A glutamate on a helix of the acyl carrier protein from Listeria marks the site addressed here, with several side chains of the starting nanobody gathered around its negative charge. The structures and binding outcomes that follow all come from computation, and none has been measured.

Target sequence: MDNLKGQQVFLTLKEFIVDIIGEDVAEFIEIAPSSRFVQDLEMDSIQIVVFAEKVKKEYDMSTKFVGWISKKSMRKIMNMTVGDVVEFIVHKQ

Starting nanobody sequence: EVQLVESGGGLVQPGGSLRLSCAASGRTSSIREMGWFRQAPGQEREFVALISLKSGVTDYSDSAKGRFTISRDNAKNTVYLQMNSLKPEDTGVYFCAALPRSLNEKSYWGQGTQVTVSS

Residues are numbered sequentially along each chain, without an antibody numbering scheme. The glutamate is target Glu15, at one end of a helical face that runs back through Leu11, Gln8 and Gln7 to Leu4. The nanobody meets this face with its three CDR loops and part of its framework. Each mutant is built on the current lead, initially the starting design, and compared with it.

## Lys54Arg

Binder Lys54, in CDR2, only grazes target Glu15. The likely effect of Lys54Arg is that binding gets neither stronger nor weaker, and the lead is unchanged. The arginine does form a salt bridge with Glu15, but an exposed ion pair may gain little over the interactions with water that it displaces.

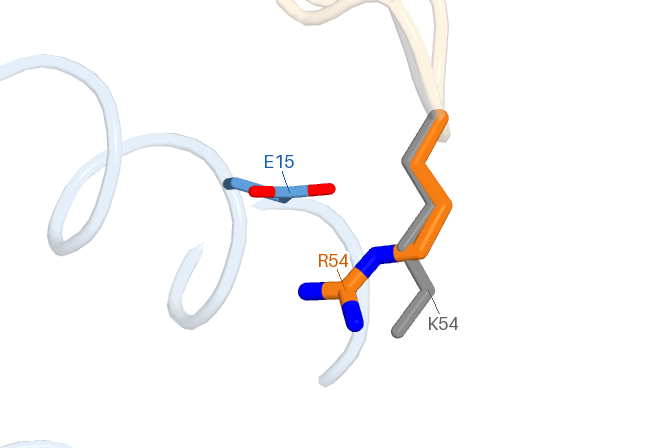
Lys54Arg beside target Glu15, with the old side chain in gray, the new one in orange and target residues in blue. These views use one predicted model apiece and draw its polar contacts as dashes; only those that persist from model to model count as bonds in the text.

## Pro100Thr

Binder Pro100, in CDR3, hydrogen-bonds to target Gln8 through its backbone. The Pro100Thr mutant should bind the target far less avidly than the current lead and is dropped. No reliable complex emerges from the prediction. Threonine offers the same backbone carbonyl, so the proline ring probably matters because it holds the loop in a shape that presents this group to Gln8.

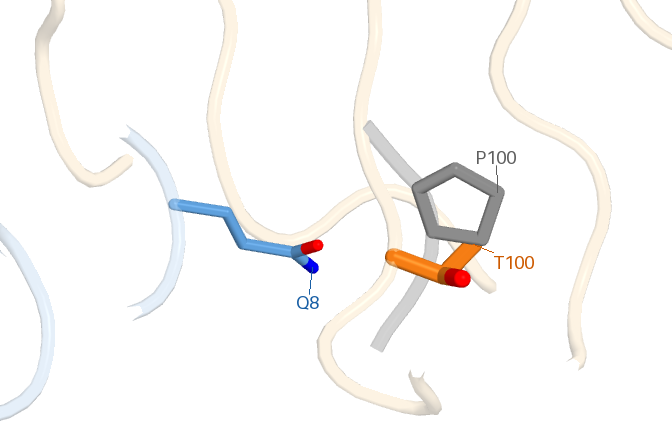
Pro100Thr and target Gln8.

## Arg32Ser + Asp59Gly

Binder Arg32, in CDR1, rests on target Thr12 and forms salt bridges with Glu15 and Glu58, while binder Asp59, in CDR2, lies against target Phe10. In the computational screen, Arg32Ser + Asp59Gly is predicted to leave binding about the same, and neither replacement is kept.

Ser32 merely brushes target Gln8, and Gly59 brushes Leu11. Binder Val57 gains packing on Leu11, while binder Glu33 loses its hydrogen bond to Thr12. Either the arginine's salt bridges are worth little, or losses and gains offset each other.

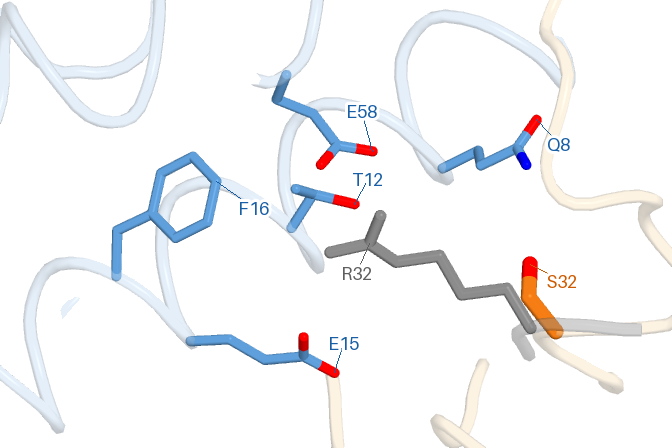
Arg32Ser with target Gln8, Thr12, Glu15 and Glu58.

## Thr58Ala + Leu99Val

Binder Thr58, in CDR2, makes a backbone hydrogen bond to target Lys14, and binder Leu99, in CDR3, sits against target Leu4 and Gln8. The short version for Thr58Ala + Leu99Val: likely much worse binding. The mutant cannot be placed on the target with confidence and is discarded. The shorter valine may fail to reach Leu4, or alanine may support the CDR2 strand less well, but the pair does not separate these causes.

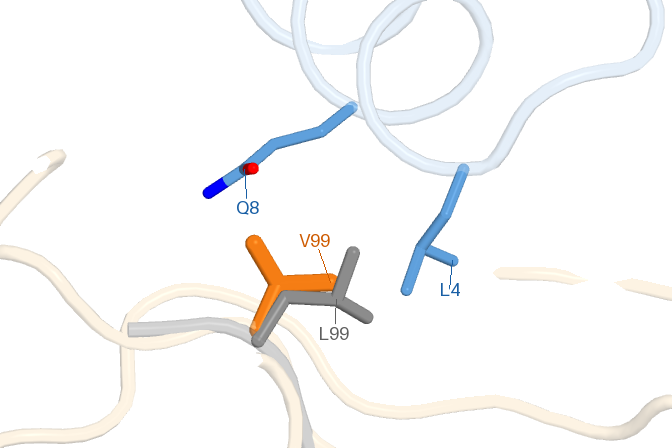
Leu99Val, overlaid on the earlier pose, with target Leu4 and Gln8.

## Leu99Gln

Here binder Leu99, the partner of target Leu4 and Gln8, is replaced alone. Applied to this binder, Leu99Gln is predicted to be highly detrimental to binding, so leucine stays. The model finds no convincing bound arrangement. Binder Phe37 and Trp109 also lie against Leu4, and a polar amide probably fits poorly into this hydrophobic cluster.

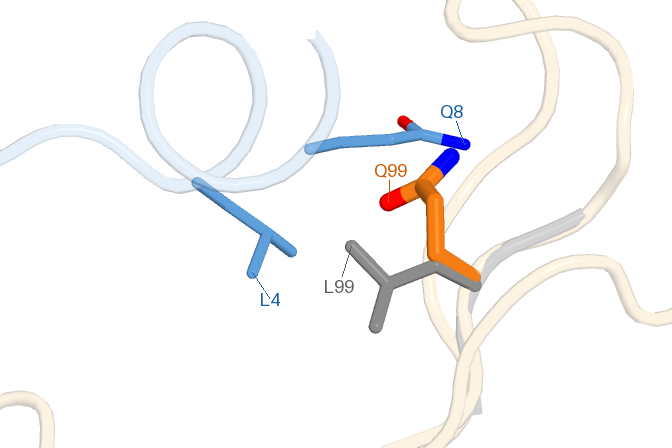
Leu99Gln, overlaid on the earlier pose, with target Leu4 and Gln8.

## Asp59Phe

Binder Asp59 lies against the ring of target Phe10, and this replacement offers that ring an aromatic neighbor. The Asp59Phe variant's engagement with the target likely fades sharply, and it is not retained. Its position on the target is uncertain. Since glycine is tolerated here in a double mutant, lack of room for the larger side chain is a more plausible cause than loss of the charge.

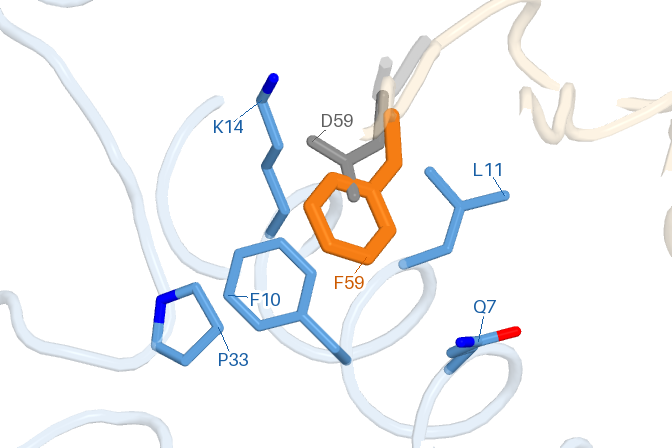
Asp59Phe with target Gln7, Phe10, Leu11 and Lys14.

## Leu99Ile

Isoleucine preserves the size and hydrophobicity that binder Leu99 brings to target Leu4 and Gln8. The likely effect of Leu99Ile is that binding gets much weaker, and the lead stands. No dependable pose is obtained. Isoleucine branches closer to the backbone than leucine does, which suggests that the position requires a particular shape as well as a nonpolar surface.

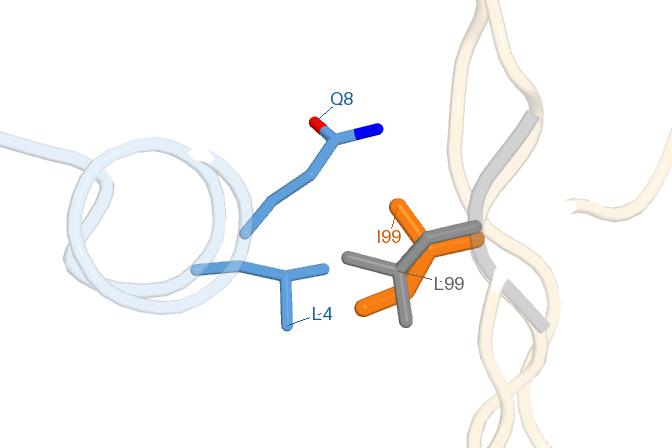
Leu99Ile with target Leu4 and Gln8.

## Arg32Lys + Leu99Val

Binder Arg32 contacts target Thr12, Glu15 and Glu58, and binder Leu99 contacts Leu4 and Gln8. The Arg32Lys + Leu99Val mutant should bind far less avidly than the current lead and is set aside. The prediction does not settle on a complex. Valine is the likelier cause, because it shares isoleucine's branching while lysine preserves the charge at position 32, although neither replacement is tested alone.

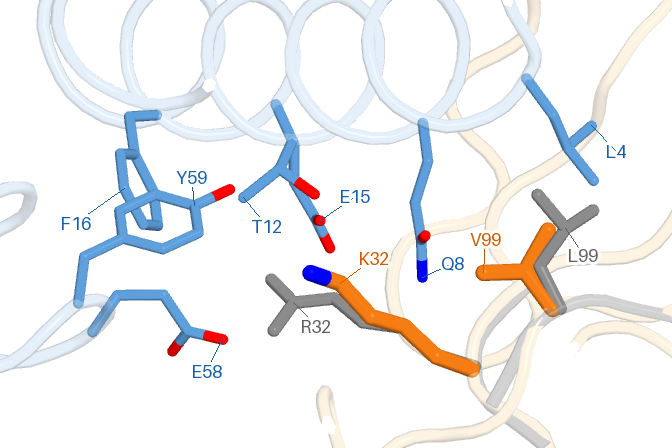
Arg32Lys + Leu99Val, overlaid on the earlier pose, with target Leu4, Gln8, Thr12, Glu15 and Glu58.

## Ser52Ala + Ser102Arg

Binder Ser52, in CDR2, hydrogen-bonds to target Glu15, whereas binder Ser102, in CDR3, has no consistent contact with the target. Computationally, Ser52Ala + Ser102Arg is predicted to strengthen binding, and the mutant becomes the current lead.

Ala52 gives up the hydrogen bond and packs against target Leu11 and Glu15, while Arg102 just reaches target Lys5. A methyl group may suit the space beside Leu11 better than a hydroxyl, especially as binder Ser55 also supplies a hydrogen bond to Glu15. Because the replacements arrive together, neither can be credited individually.

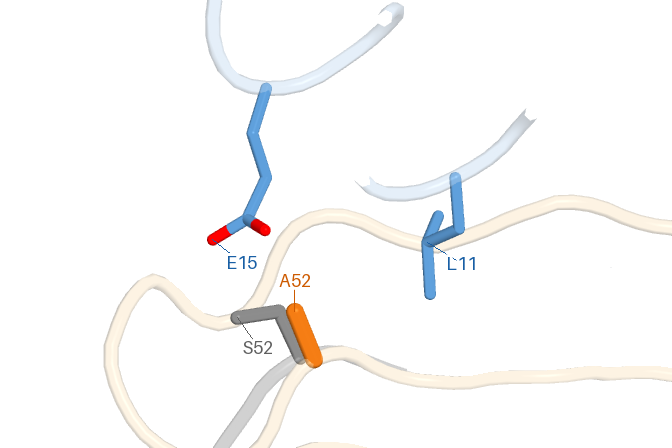
Ser52Ala with target Leu11 and Glu15.

## Thr58Met + Pro100His

Binder Thr58 and Pro100 make backbone hydrogen bonds to target Lys14 and Gln8, respectively. The short version for Thr58Met + Pro100His: likely far worse binding, so both original residues remain. No trustworthy complex is modelled. As with Pro100Thr, losing the proline may release the CDR3 backbone, which leaves the effect of methionine at position 58 unresolved.

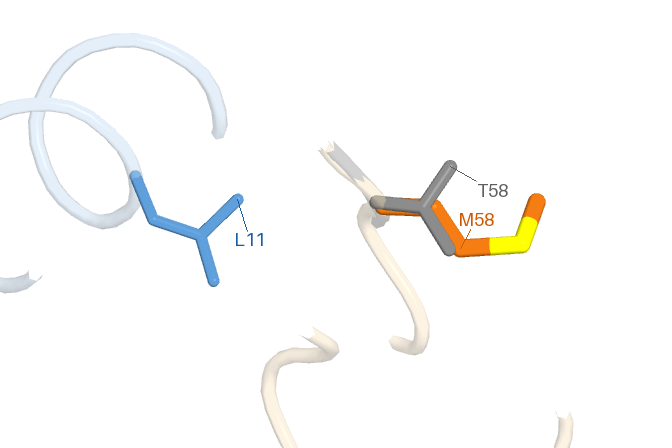
Thr58Met, overlaid on the earlier pose, with target Leu11.

## Leu99His

This replacement puts an imidazole ring where binder Leu99 meets target Leu4 and Gln8. In this binder, Leu99His is predicted to be severely detrimental to binding and is rejected. The mutant has no well-defined placement on the target. A flat, polar ring probably supplies neither the shape nor the hydrophobicity of leucine, in keeping with the other replacements at this position.

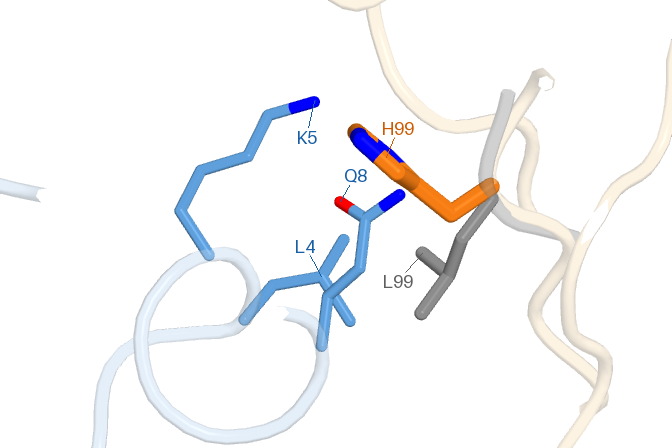
Leu99His, overlaid on the earlier pose, with target Leu4, Lys5 and Gln8.

## Arg32Gln

In the current lead, binder Arg32 packs against and hydrogen-bonds to target Thr12, besides forming salt bridges with Glu15 and Glu58. The Arg32Gln variant's engagement with the target likely remains steady, and the lead does not change.

Gln32 keeps no persistent target contact, and binder Glu33 exchanges its hydrogen bond to target Gln8 for packing. Together with the serine mutant, this suggests that the arginine's contacts contribute little overall, perhaps because immobilizing and desolvating a long charged side chain costs about as much as they return.

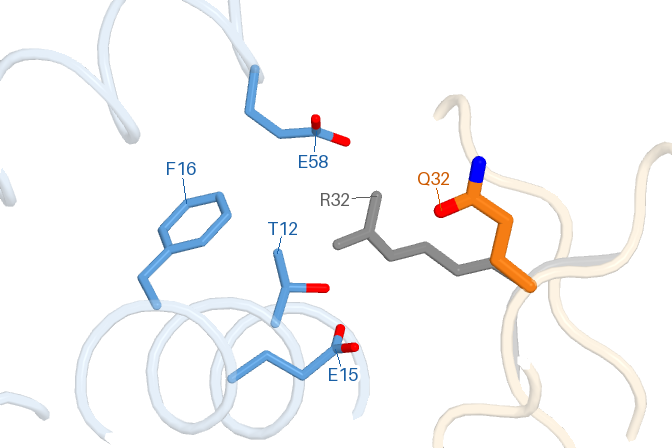
Arg32Gln with target Thr12, Glu15 and Glu58.

## Arg32Gln + Asn104Asp

The replacement of binder Arg32, which contacts target Thr12, Glu15 and Glu58, is now combined with one at binder Asn104, a CDR3 residue with no stable target contact. The likely effect of Arg32Gln + Asn104Asp is that binding gets stronger, and both replacements enter the current lead.

Gln32 lightly touches target Gln8, Thr12 and Glu58, and binder Glu33 again trades its Gln8 hydrogen bond for packing. Since Arg32Gln alone is neutral, the difference points to Asn104Asp, at least in this combination. Asp104 makes no steady contact with the target, however, so the contacts do not explain the gain.

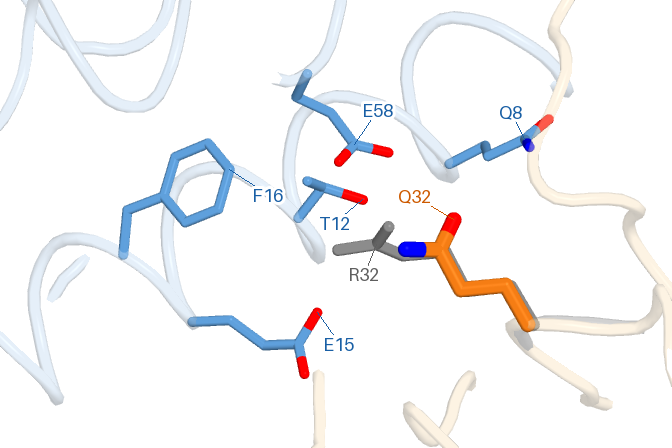
Arg32Gln with target Gln8, Thr12, Glu15 and Glu58.

## Ile51Glu + Ala52Lys

In CDR2, binder Ile51 is at the limit of contact with target Leu11, and binder Ala52 fits against Leu11 and Glu15. The Ile51Glu + Ala52Lys mutant should bind much less avidly than the current lead and is not pursued. No credible pose results. Lysine could in principle pair with Glu15 but may be too long for a space that accepts serine or alanine. Glutamate may also disturb the nanobody core, toward which residue 51 usually points.

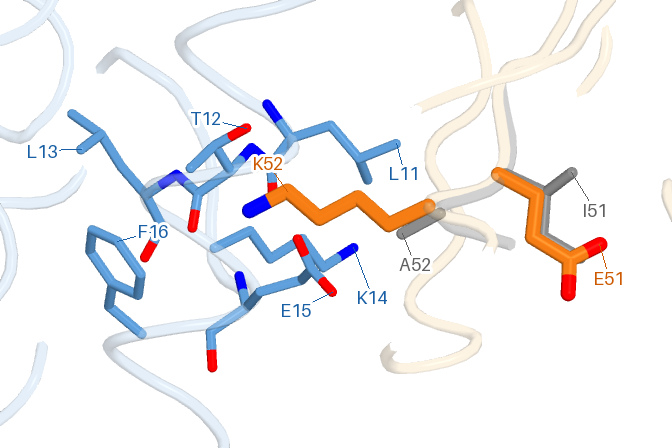
Ile51Glu + Ala52Lys, overlaid on the earlier pose, with target Leu11, Lys14 and Glu15.

## Glu105Asp

Binder Glu105, in CDR3, makes a backbone hydrogen bond to target Lys5. In the screen, Glu105Asp is predicted to weaken binding, and glutamate is retained. Asp105 preserves both the hydrogen bond and the charge, so the contacts do not account for the loss. The shorter side chain may alter the preferred conformation of the loop.

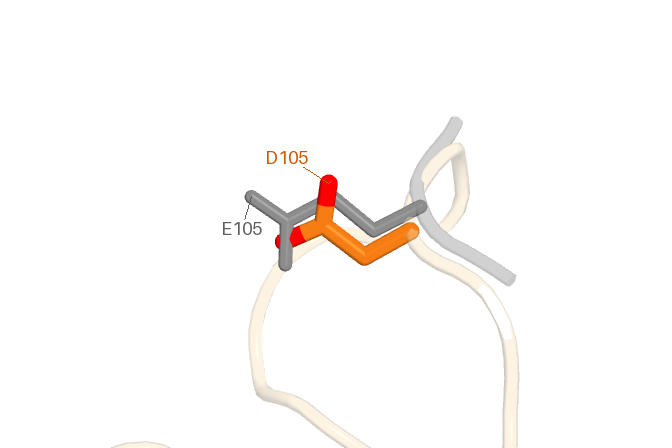
Glu105Asp, with no target residue close enough to be drawn.

## Ile51Leu + Val57Glu

Binder Ile51 has marginal contact with target Leu11, and binder Val57, also in CDR2, lies across target Lys14 and Glu15. The short version for Ile51Leu + Val57Glu: likely a large loss of binding, which leaves the lead in place. The complex is not modelled with confidence. Glutamate at position 57 would replace nonpolar packing with a like charge near Glu15, a plausible penalty despite the adjacent Lys14, but a contribution from Ile51Leu cannot be excluded.

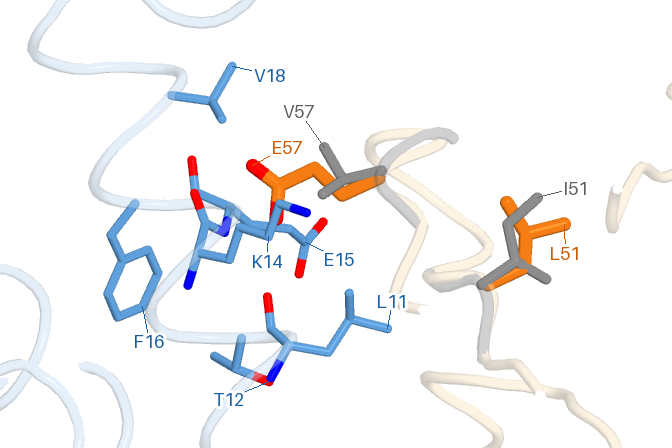
Ile51Leu + Val57Glu, overlaid on the earlier pose, with target Leu11, Lys14 and Glu15.

## Asp59Glu + Ser107Arg

Binder Asp59 rests against target Phe10, and binder Ser107, in CDR3, skims target Leu4 and Lys5. Applied to the current lead, Asp59Glu + Ser107Arg is predicted to be strongly detrimental to binding, and neither replacement is adopted. The bound geometry is again uncertain. Glutamate may crowd position 59, as phenylalanine appears to, or arginine may be repelled by Lys5.

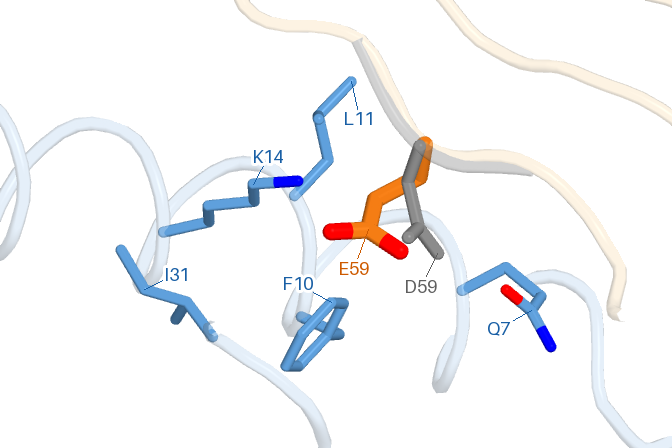
Asp59Glu, overlaid on the earlier pose, with target Gln7, Phe10, Leu11 and Lys14.

## Glu33Gln

Binder Glu33, in CDR1, packs against target Gln8 and Leu11 and hydrogen-bonds to Thr12, with its charge close to that of target Glu15. The Glu33Gln variant's engagement with the target likely intensifies, and it becomes the current lead.

Gln33 keeps the packing and the bond to Thr12, and adds a hydrogen bond to the backbone of Gln8. The amide is nearly the same shape as the carboxylate but is neutral and can donate hydrogen bonds. The gain therefore probably combines relief from repulsion by Glu15 with a better match to the target backbone.

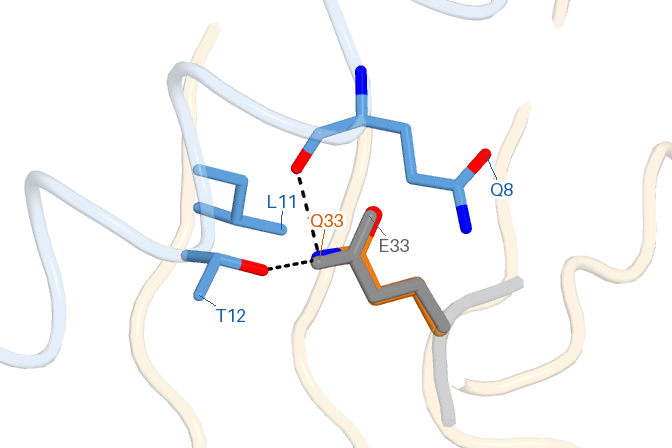
Glu33Gln with target Gln8, Leu11 and Thr12.

## The final design and the requirements of the site

The best design overall carries Arg32Gln + Glu33Gln + Ser52Ala + Ser102Arg + Asn104Asp. It is predicted to bind far better than the starting nanobody, and its interface is modelled with confidence.

Final nanobody sequence: EVQLVESGGGLVQPGGSLRLSCAASGRTSSIQQMGWFRQAPGQEREFVALIALKSGVTDYSDSAKGRFTISRDNAKNTVYLQMNSLKPEDTGVYFCAALPRRLDEKSYWGQGTQVTVSS

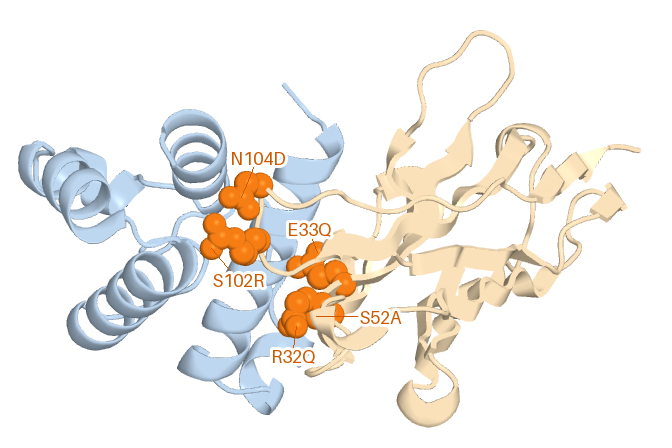
The whole final complex, with the target in pale blue, the binder in pale orange and the side chains that differ from the start as orange spheres.

Around target Leu4 and Gln8, the predictions favor a closely fitted hydrophobic cluster of binder Phe37, Leu99 and Trp109, with Leu103 covering target Gln8, Val9 and Tyr59. Position 99 appears to need leucine itself, since even isoleucine is strongly disfavored. Proline is preferred at position 100, where the backbone bonds to Gln8.

Along target Gln7, Leu11, Thr12 and Glu15, the favored binder side chains are uncharged: Phe47 and Leu50 for packing, Gln33 for hydrogen bonding, a small residue at position 52, and Ser55 and Val57 against Glu15. Binder Thr58 holds target Lys14 through its backbone, and position 59 seems to allow little more than an aspartate beside target Phe10. Binder Lys65 and Arg101 retain salt bridges to target Glu30 and Glu58, although neither is tested. In CDR3, the predictions also favor Asp104 and Glu105 for reasons the contacts do not reveal.

The predictions argue against negative charge close to Glu15, extra bulk at position 59 and probably 52, and changes to Leu99 or Pro100. Salt bridges to Glu15 from positions 32 and 54 bring no clear predicted benefit, so close fit and neutral hydrogen-bonding groups appear to serve this site better than additional ion pairs.